The target is a PemK/MazF family toxin of a type II toxin-antitoxin system from Halobacteria.

Target sequence: MEAYARGDVVWHPAPFRDGGRPYIILSDDQHPFYGEEYMVAGVTTTGRDRAIELTPERWAEGGAPKRSWASPWYILTLKHATITDRLGQLTPTATDQIAQEITQLIGVDSR

Starting minibinder sequence: QDEFDDYEGWKGKPASDAALAEQAVQKERYREARRRGDKRAMAEIFSYSAANFAMTLSDEKYLQ

The predicted pose of the binder on its target:
Amino acid sequence: MEAYARGDVVWHPAPFRDGGRPYIILSDDQHPFYGEEYMVAGVTTTGRDRAIELTPERWAEGGAPKRSWASPWYILTLKHATITDRLGQLTPTATDQIAQEITQLIGVDSR
Amino acid sequence: QDEFDDYEGWKGKPASDAALAEQAVQKERYREARRRGDKRAMAEIFSYSAANFAMTLSDEKYLQ
């Protein structure tokens, strides 16, 4: 069973219609359902504040066909069985940067 | 293009036949719940679809 790795960029089809979206795998083997489910962030073509642009140097393998951004607020869980393609992989630094922005958006109770 | 619409830059493989069959089942369940006015069932089917198919709110129109 080949689980997707942290930093992989994967394709997930849109439900009930043609199309889909790329997602960045953020979880790893510390996830209790690793290999079956993944915590991910969505990729878009709209540049917004606090989104991380997926510039060429941010890819360890592959690249975006056009300007693209990781959306730190577009987080969800994907199932392994419904992901259809691996498109490439981001560098660990880029993946960590996205994860860091997510943690700032969610926040941590400081009392 | 809306941030939550499909991303046009890449073309990935479509959903598997098994996933498409499951989607057809959920679509019919949703339509049946709507016909009987069962809003709780509609919400449960939406939540199932979000969890299992990466459905967003912008996709809800395709259940109808």

All structures here are computed, and the effects on binding are predictions drawn from them that no experiment has tested.

The first step combines Gly9→Asp, in the binder's N-terminal loop, with Asn52→Asp, in its second helix, and the pair is predicted to weaken binding. In the starting design, Gly9 only grazes target Pro65 and Lys66, while Asn52 rests against target Lys79. Each new carboxylate could in principle pair with a lysine, but the variant cannot be placed reliably on the target, so neither pairing can be confirmed. The starting design remains the reference, the best design so far and the basis for the next step.

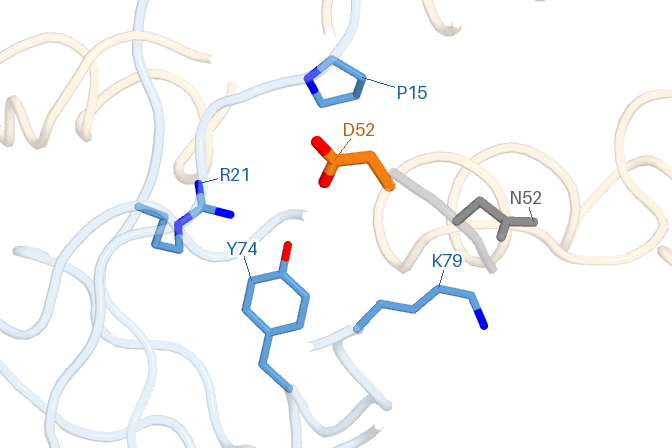
Binder Asn52→Asp is overlaid on the reference pose with target Pro15, Arg21, Tyr74 and Lys79, showing the old side chain in gray, the new one in orange and target residues in blue. Only one of the repeated predictions is pictured each time, with dashes for its possible hydrogen bonds; the text follows the consensus of the predictions, so the two can differ.

Glu3→Lys in the binder's N-terminal loop, together with Tyr62→Phe in its third helix, scores below the reference. Glu3 forms a salt bridge with target Arg48 and hydrogen bonds with target Trp73 and Arg21, and Tyr62 lies against target Phe16 and Arg17. Lysine would bring a positive charge toward Arg48, while phenylalanine keeps the ring but drops the hydroxyl. Repulsion is a plausible cause, although the new contacts are uncertain and the two substitutions cannot be separated.

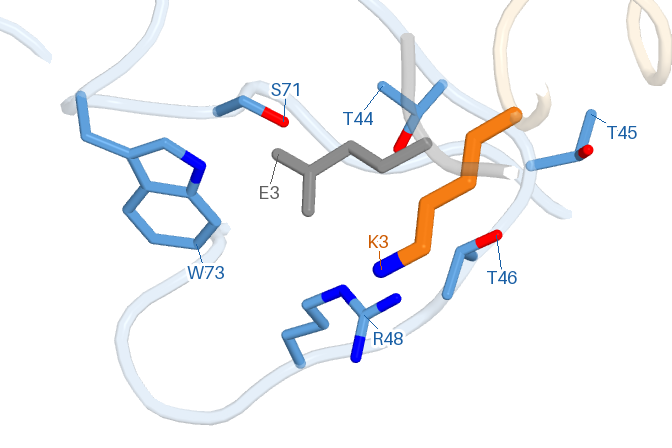
Binder Glu3→Lys is superimposed on the reference pose near target Thr44, Arg48, Ser71 and Trp73.

Leu63→Met, in the binder's third helix, is predicted to be harmful. The leucine packs against target Phe16, whereas the methionine variant has no dependable binding geometry. Both side chains are hydrophobic, so the branched shape of leucine may suit this aromatic ring better than a flexible thioether does.

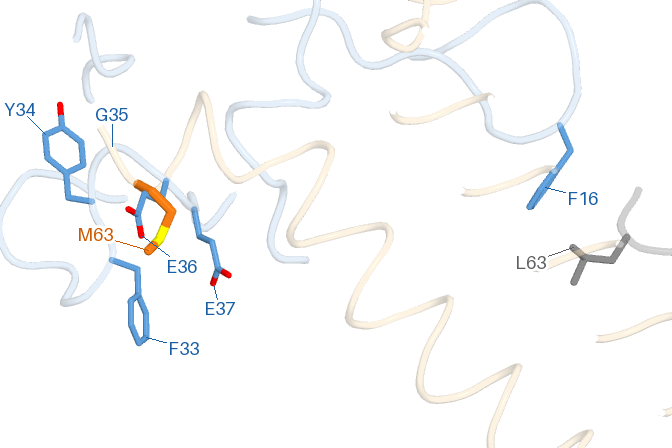
Binder Leu63→Met is laid onto the reference pose, with target Phe16, Phe33 and Tyr34 among the residues drawn.

With Ala15→Leu in the loop before the first helix and Ala51→Gly in the second helix, the design is predicted to bind worse. Binder Ala15 sits on target Pro13, and binder Ala51 brushes target Lys79. Leucine might crowd the proline, and glycine tends to destabilize helices, but without a trustworthy model of the complex either could be responsible.

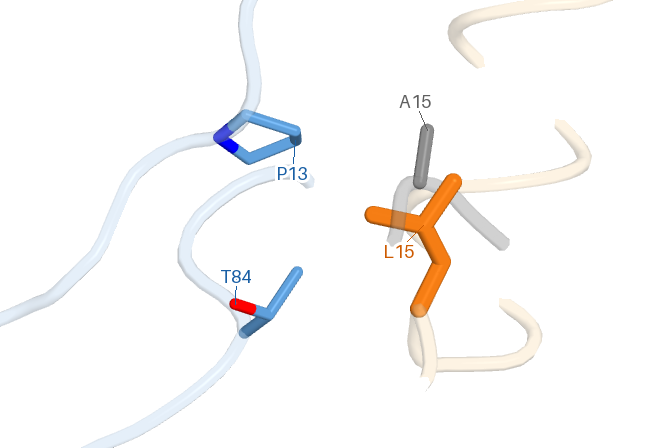
Binder Ala15→Leu is shown with target Pro13 and Thr84.

The next step, Lys39→Glu in the binder's second helix, scores below the reference. Lys39 has no persistent contact with the target, and the variant's placement is unresolved. The contacts do not explain the cost of this charge reversal.

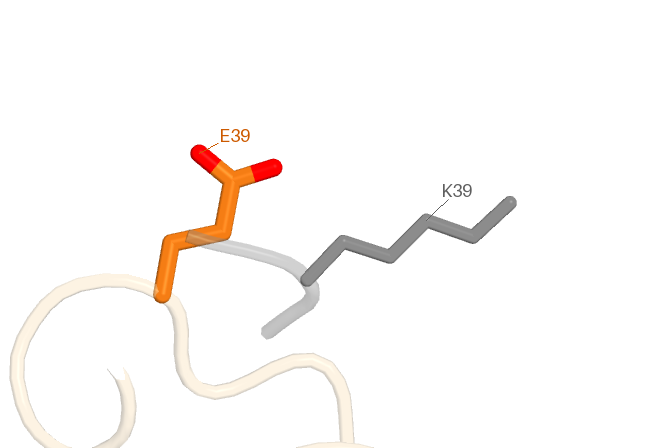
Binder Lys39→Glu is overlaid on the reference pose, with no target residue near enough to draw.

Leu63→Ser, in the binder's third helix, is predicted to weaken binding. A small polar side chain offers little to replace the leucine's contact with target Phe16, and no clear docking emerges. Together with methionine, this suggests a preference for leucine. However, every variant so far has lacked a reliable pose, so the starting interface may simply be easy to unsettle. None of these substitutions is kept.

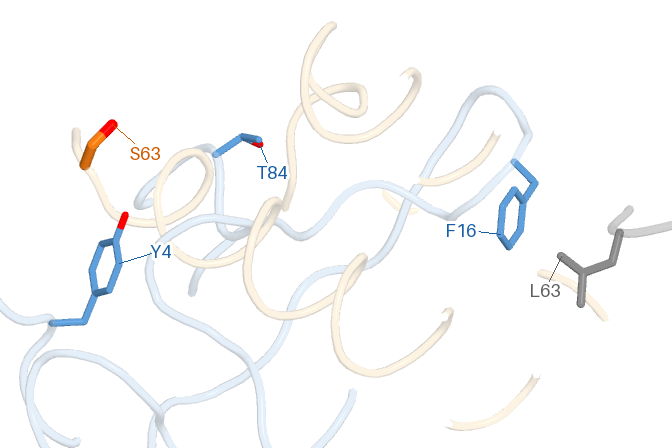
Binder Leu63→Ser is superimposed on the reference pose with target Tyr4, Phe16 and Thr84.

Ala18→Glu and Ala19→Gln, neighbors in the binder's first helix, are together predicted to strengthen binding greatly. Neither alanine engages the target consistently, and nor does Glu18, but the longer Gln19 reaches target Thr82 and packs against it. A polar amide is a reasonable neighbor for threonine and may help anchor the helix, while glutamate could act through helix stability or overall charge. The gain belongs to the pair, since neither is tried alone, and both enter the new reference.

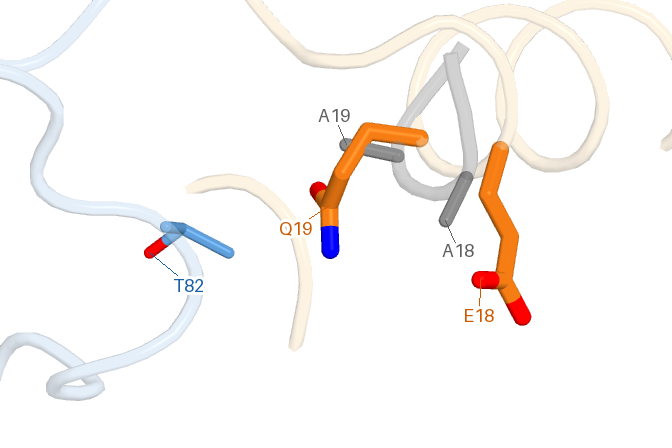
Binder Ala18→Glu and Ala19→Gln are shown with target Thr82.

Ala51→Val, in the binder's second helix, scores far below this reference and is discarded. The alanine makes only glancing contact with target Lys79, and the valine variant finds no convincing position on the target. Valine is bulkier and less suited to a helix, which might matter in this particular sequence, but so marginal a contact does not account for so large a loss.

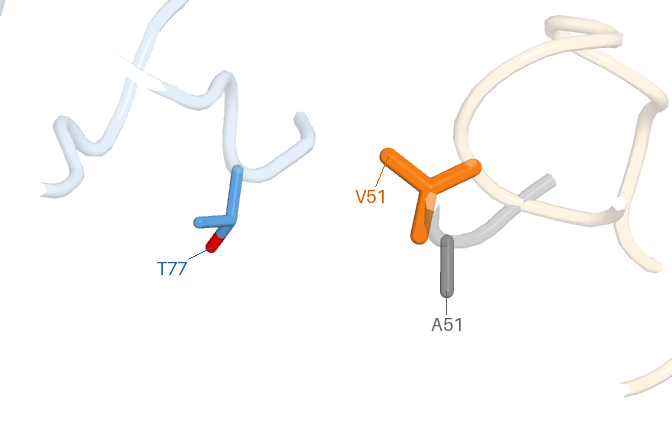
Binder Ala51→Val is laid onto the reference pose with target Thr77.

Ser16→Pro, in the loop leading into the binder's first helix, is predicted to be harmful. Neither serine nor proline holds a contact with the target, so the interface offers no direct explanation. Proline restricts the backbone and removes the serine hydroxyl, either of which could alter how the loop joins the helix.

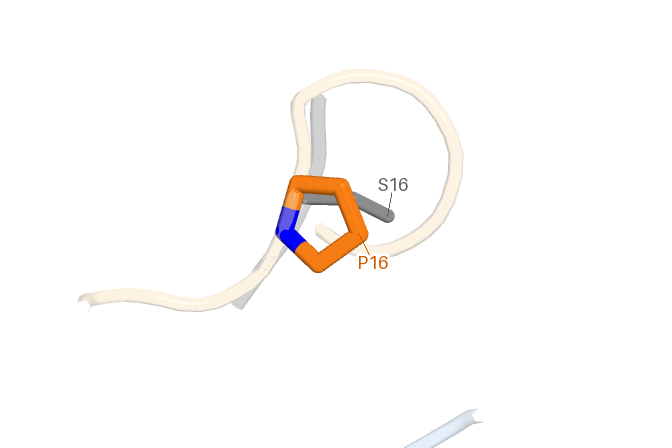
Binder Ser16→Pro is shown without target residues, as none lies close enough.

With Phe53→Asn in the binder's second helix, the design is predicted to bind far worse. The phenylalanine lies against target Pro15, a favorable type of pairing between an aromatic face and a proline ring. The variant's contacts cannot be assigned with confidence, but a small amide probably fails to replace the nonpolar surface that phenylalanine offers to the target or to the binder's own fold.

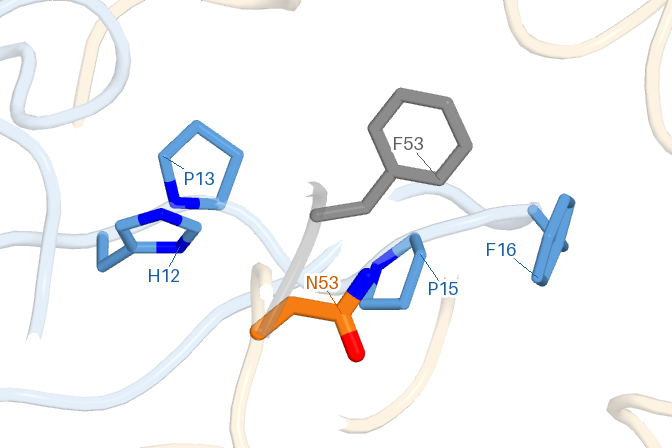
Binder Phe53→Asn is overlaid on the reference pose beside target His12, Pro13, Pro15 and Phe16.

Asp59→Leu, in the binder's third helix, is predicted to weaken binding sharply. Asp59 both touches target Pro15 and forms a salt bridge with target Arg17. Leucine could still offer a surface to the proline but cannot pair with the arginine, and the modeled complex becomes uncertain. The negative charge therefore appears to matter more here than added hydrophobicity.

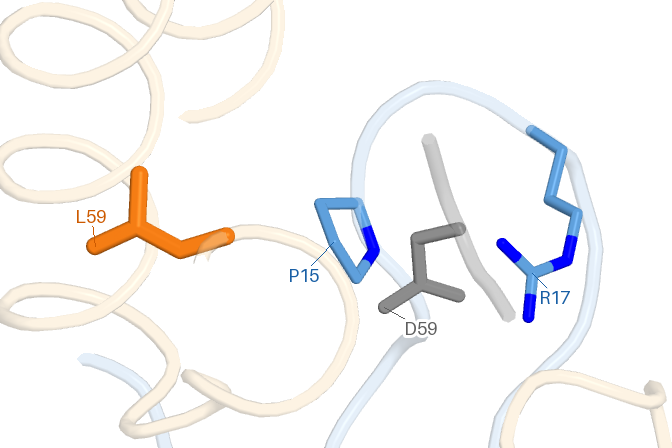
Binder Asp59→Leu is superimposed on the reference pose with target Pro15 and Arg17.

Combining Glu3→Gln in the binder's N-terminal loop with Phe53→Glu in its second helix is predicted to be very harmful. In the reference, Glu3 pairs with target Arg48, hydrogen bonds with target Arg21 and Trp73, and touches target Thr44, while Phe53 covers target Pro15. Glutamine lacks the charge for the salt bridge, and glutamate puts a charge where a nonpolar ring was. No reliable pose is available to apportion the loss, though the asparagine result suggests that removing Phe53 could suffice. The reference stays unchanged.

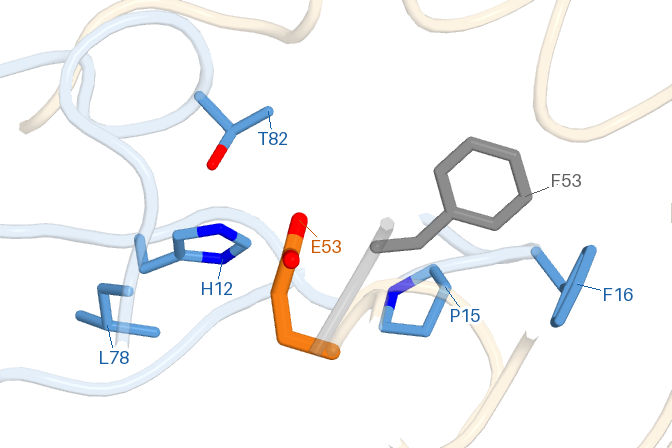
Binder Phe53→Glu is laid onto the reference pose among target His12, Pro15, Phe16, Leu78 and Thr82.

Ser49→Leu, in the binder's second helix, is predicted to be helpful and is carried forward. Serine hardly reaches target Phe16, whereas leucine packs against the ring, plausibly shielding more of it from water. Other binder residues adjust as well: Glu3 meets target Ser71, Asp6 gains a salt bridge with target Arg21, and Gln19 hydrogen bonds to the backbone of target Ala81. Binder Phe53 loses its contact with target Pro15, which suggests that its value does not rest on that pairing alone.

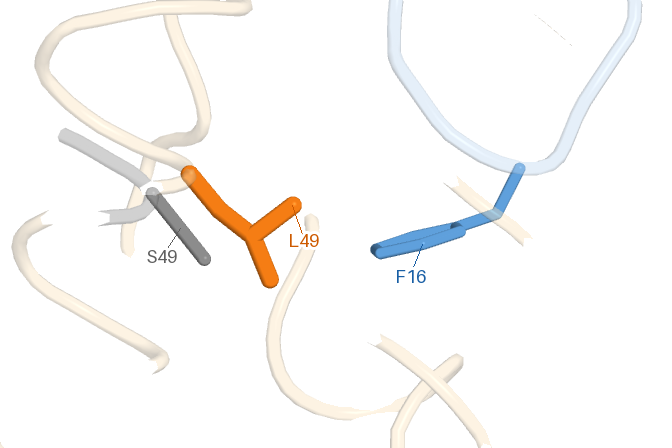
Binder Ser49→Leu is shown with target Phe16.

Arg31→Gln in the binder's first helix and Ala51→Val in its second are together predicted to be harmless but to bring no gain, so neither is adopted. Position 31 has no lasting target contact with either side chain, and Val51 skims target Lys79 as alanine did. Binder Gln1 picks up contacts with target Thr44 and Thr45, while binder Asp2 lets go of target Thr46 and binder Tyr7 of target Lys66. The same valine was very costly earlier, so its effect seems to depend on context. Leu49 may make the interface more tolerant, although a contribution from Gln31 cannot be excluded.

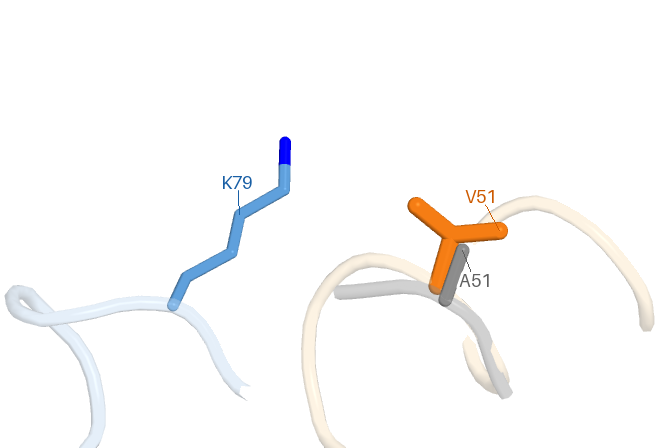
Binder Ala51→Val is shown beside target Lys79.

Leu20→Lys, in the binder's first helix, scores above the reference and is retained. The leucine has no stable partner on the target, but lysine forms a salt bridge with target Asp18. Its long, positively charged side chain probably turns an unused position into a point of attachment on the loop that also carries target Phe16. Meanwhile, binder Gln1 gains backbone hydrogen bonds with target Thr44 and Thr46, and binder Asp2 and Glu3 lose their contacts with target Thr46 and Ser71, respectively.

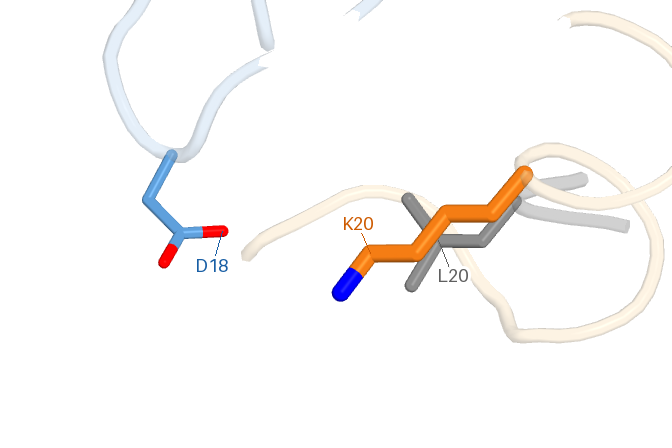
Binder Leu20→Lys is shown with target Asp18.

With Phe4→Ile and Glu8→Asp, both in the binder's N-terminal loop, the design is predicted to bind worse. Ile4 keeps the phenylalanine's contact with target Tyr74 and adds a backbone hydrogen bond with target Arg21, while position 8 trades a backbone hydrogen bond with target Lys66 for a salt bridge. Binder Tyr7 also reaches target Thr44, and binder Lys13 pairs with target Asp85. However, the bridge from binder Lys20 to target Asp18 disappears, as do the bonds from binder Gln1 to target Thr44 and Thr46. These losses may outweigh the gains, and neither substitution is kept.

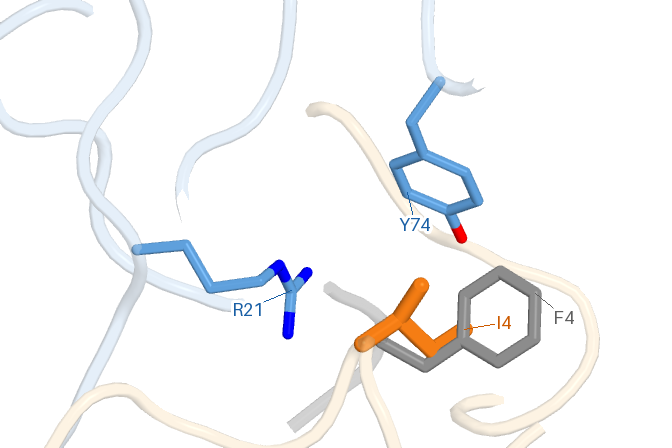
Binder Phe4→Ile is shown with target Arg21 and Tyr74.

Gln23→Leu, in the binder's first helix, is predicted to weaken binding severely. The glutamine lies against target Pro15 and Phe16 and hydrogen bonds to the Phe16 backbone. Leucine can supply nonpolar surface but not that bond, and the variant has no well-defined position on the target. The amide likely helps hold this target loop in register.

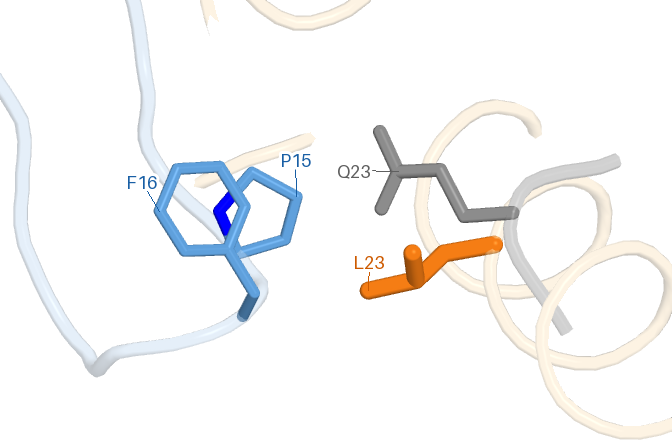
Binder Gln23→Leu is shown beside target Pro15 and Phe16.

Tyr7→Trp, in the binder's N-terminal loop, scores far below the reference. Tyrosine nestles among target Trp11, Pro22, Thr45 and Pro65, with a hydrogen bond to target Ser68 and a backbone-to-backbone bond with target Gly20. Tryptophan keeps most of this packing and extends it to target Val43, Thr44 and Ser68, but loses the hydrogen bonds and the Pro65 contact. Binder Phe4 and Lys13 gain interactions, while binder Gln1 loses its bonds to target Thr44 and Thr46, and binder Glu3 its bond to target Trp73. The larger ring, lacking a hydroxyl, probably shifts the loop at a cost that extra packing cannot repay.

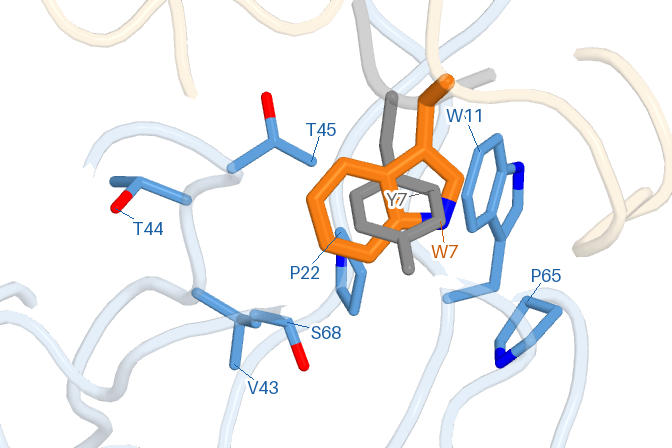
Binder Tyr7→Trp is shown among target Trp11, Pro22, Val43, Thr45, Pro65 and Ser68.

The best design overall carries Ala18→Glu, Ala19→Gln, Leu20→Lys and Ser49→Leu. It is predicted to bind far better than the starting design, and its interface is modeled with confidence.

Final sequence: QDEFDDYEGWKGKPASDEQKAEQAVQKERYREARRRGDKRAMAEIFSYLAANFAMTLSDEKYLQ

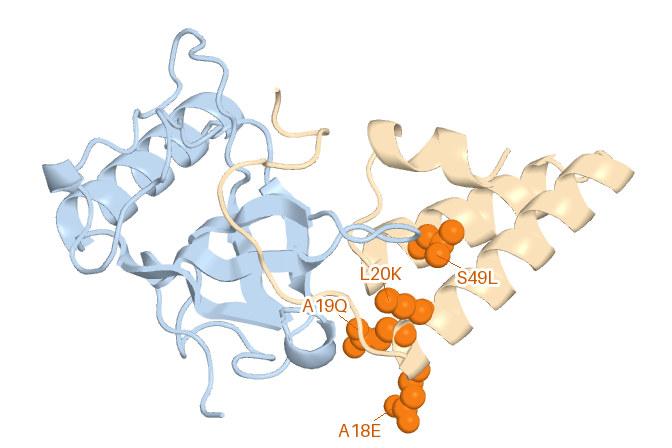
The whole final complex is shown with the target in pale blue, the binder in pale orange and the side chains that differ from the start as orange spheres.

The predictions favor a binder that surrounds target Pro15 and Phe16 with nonpolar surface while satisfying the polar groups beside them. Binder Leu49, Met55, Tyr62 and Leu63 provide much of that surface, and the amide of Gln23 secures the target backbone. Complementary charges complete the site, with an acid at binder position 59 for target Arg17 and a lysine at position 20 for target Asp18. Nearby, the favored residues are phenylalanine at binder position 53, which ends up against target Thr82, and the Glu18 and Gln19 pair, whose glutamine bonds to the backbone of target Ala81.

The binder's N-terminal loop carries the other main part of the modeled interface. Here the predictions favor tyrosine at position 7, for both its fit and its hydrogen bonding. Binder Trp10 lies among target Trp11, Pro22, Trp59, Ala64, Pro65 and Leu87, which suggests a need for a large aromatic residue, although it is never varied. Binder Glu3, Phe4 and Ala15 also seem worth keeping, on the weaker evidence of paired substitutions. The predictions argue against polar replacements for binder Phe53 or Leu63, against leucine in place of Gln23 or Asp59, and against assuming that a similar residue, such as tryptophan for Tyr7 or methionine for Leu63, will serve equally well.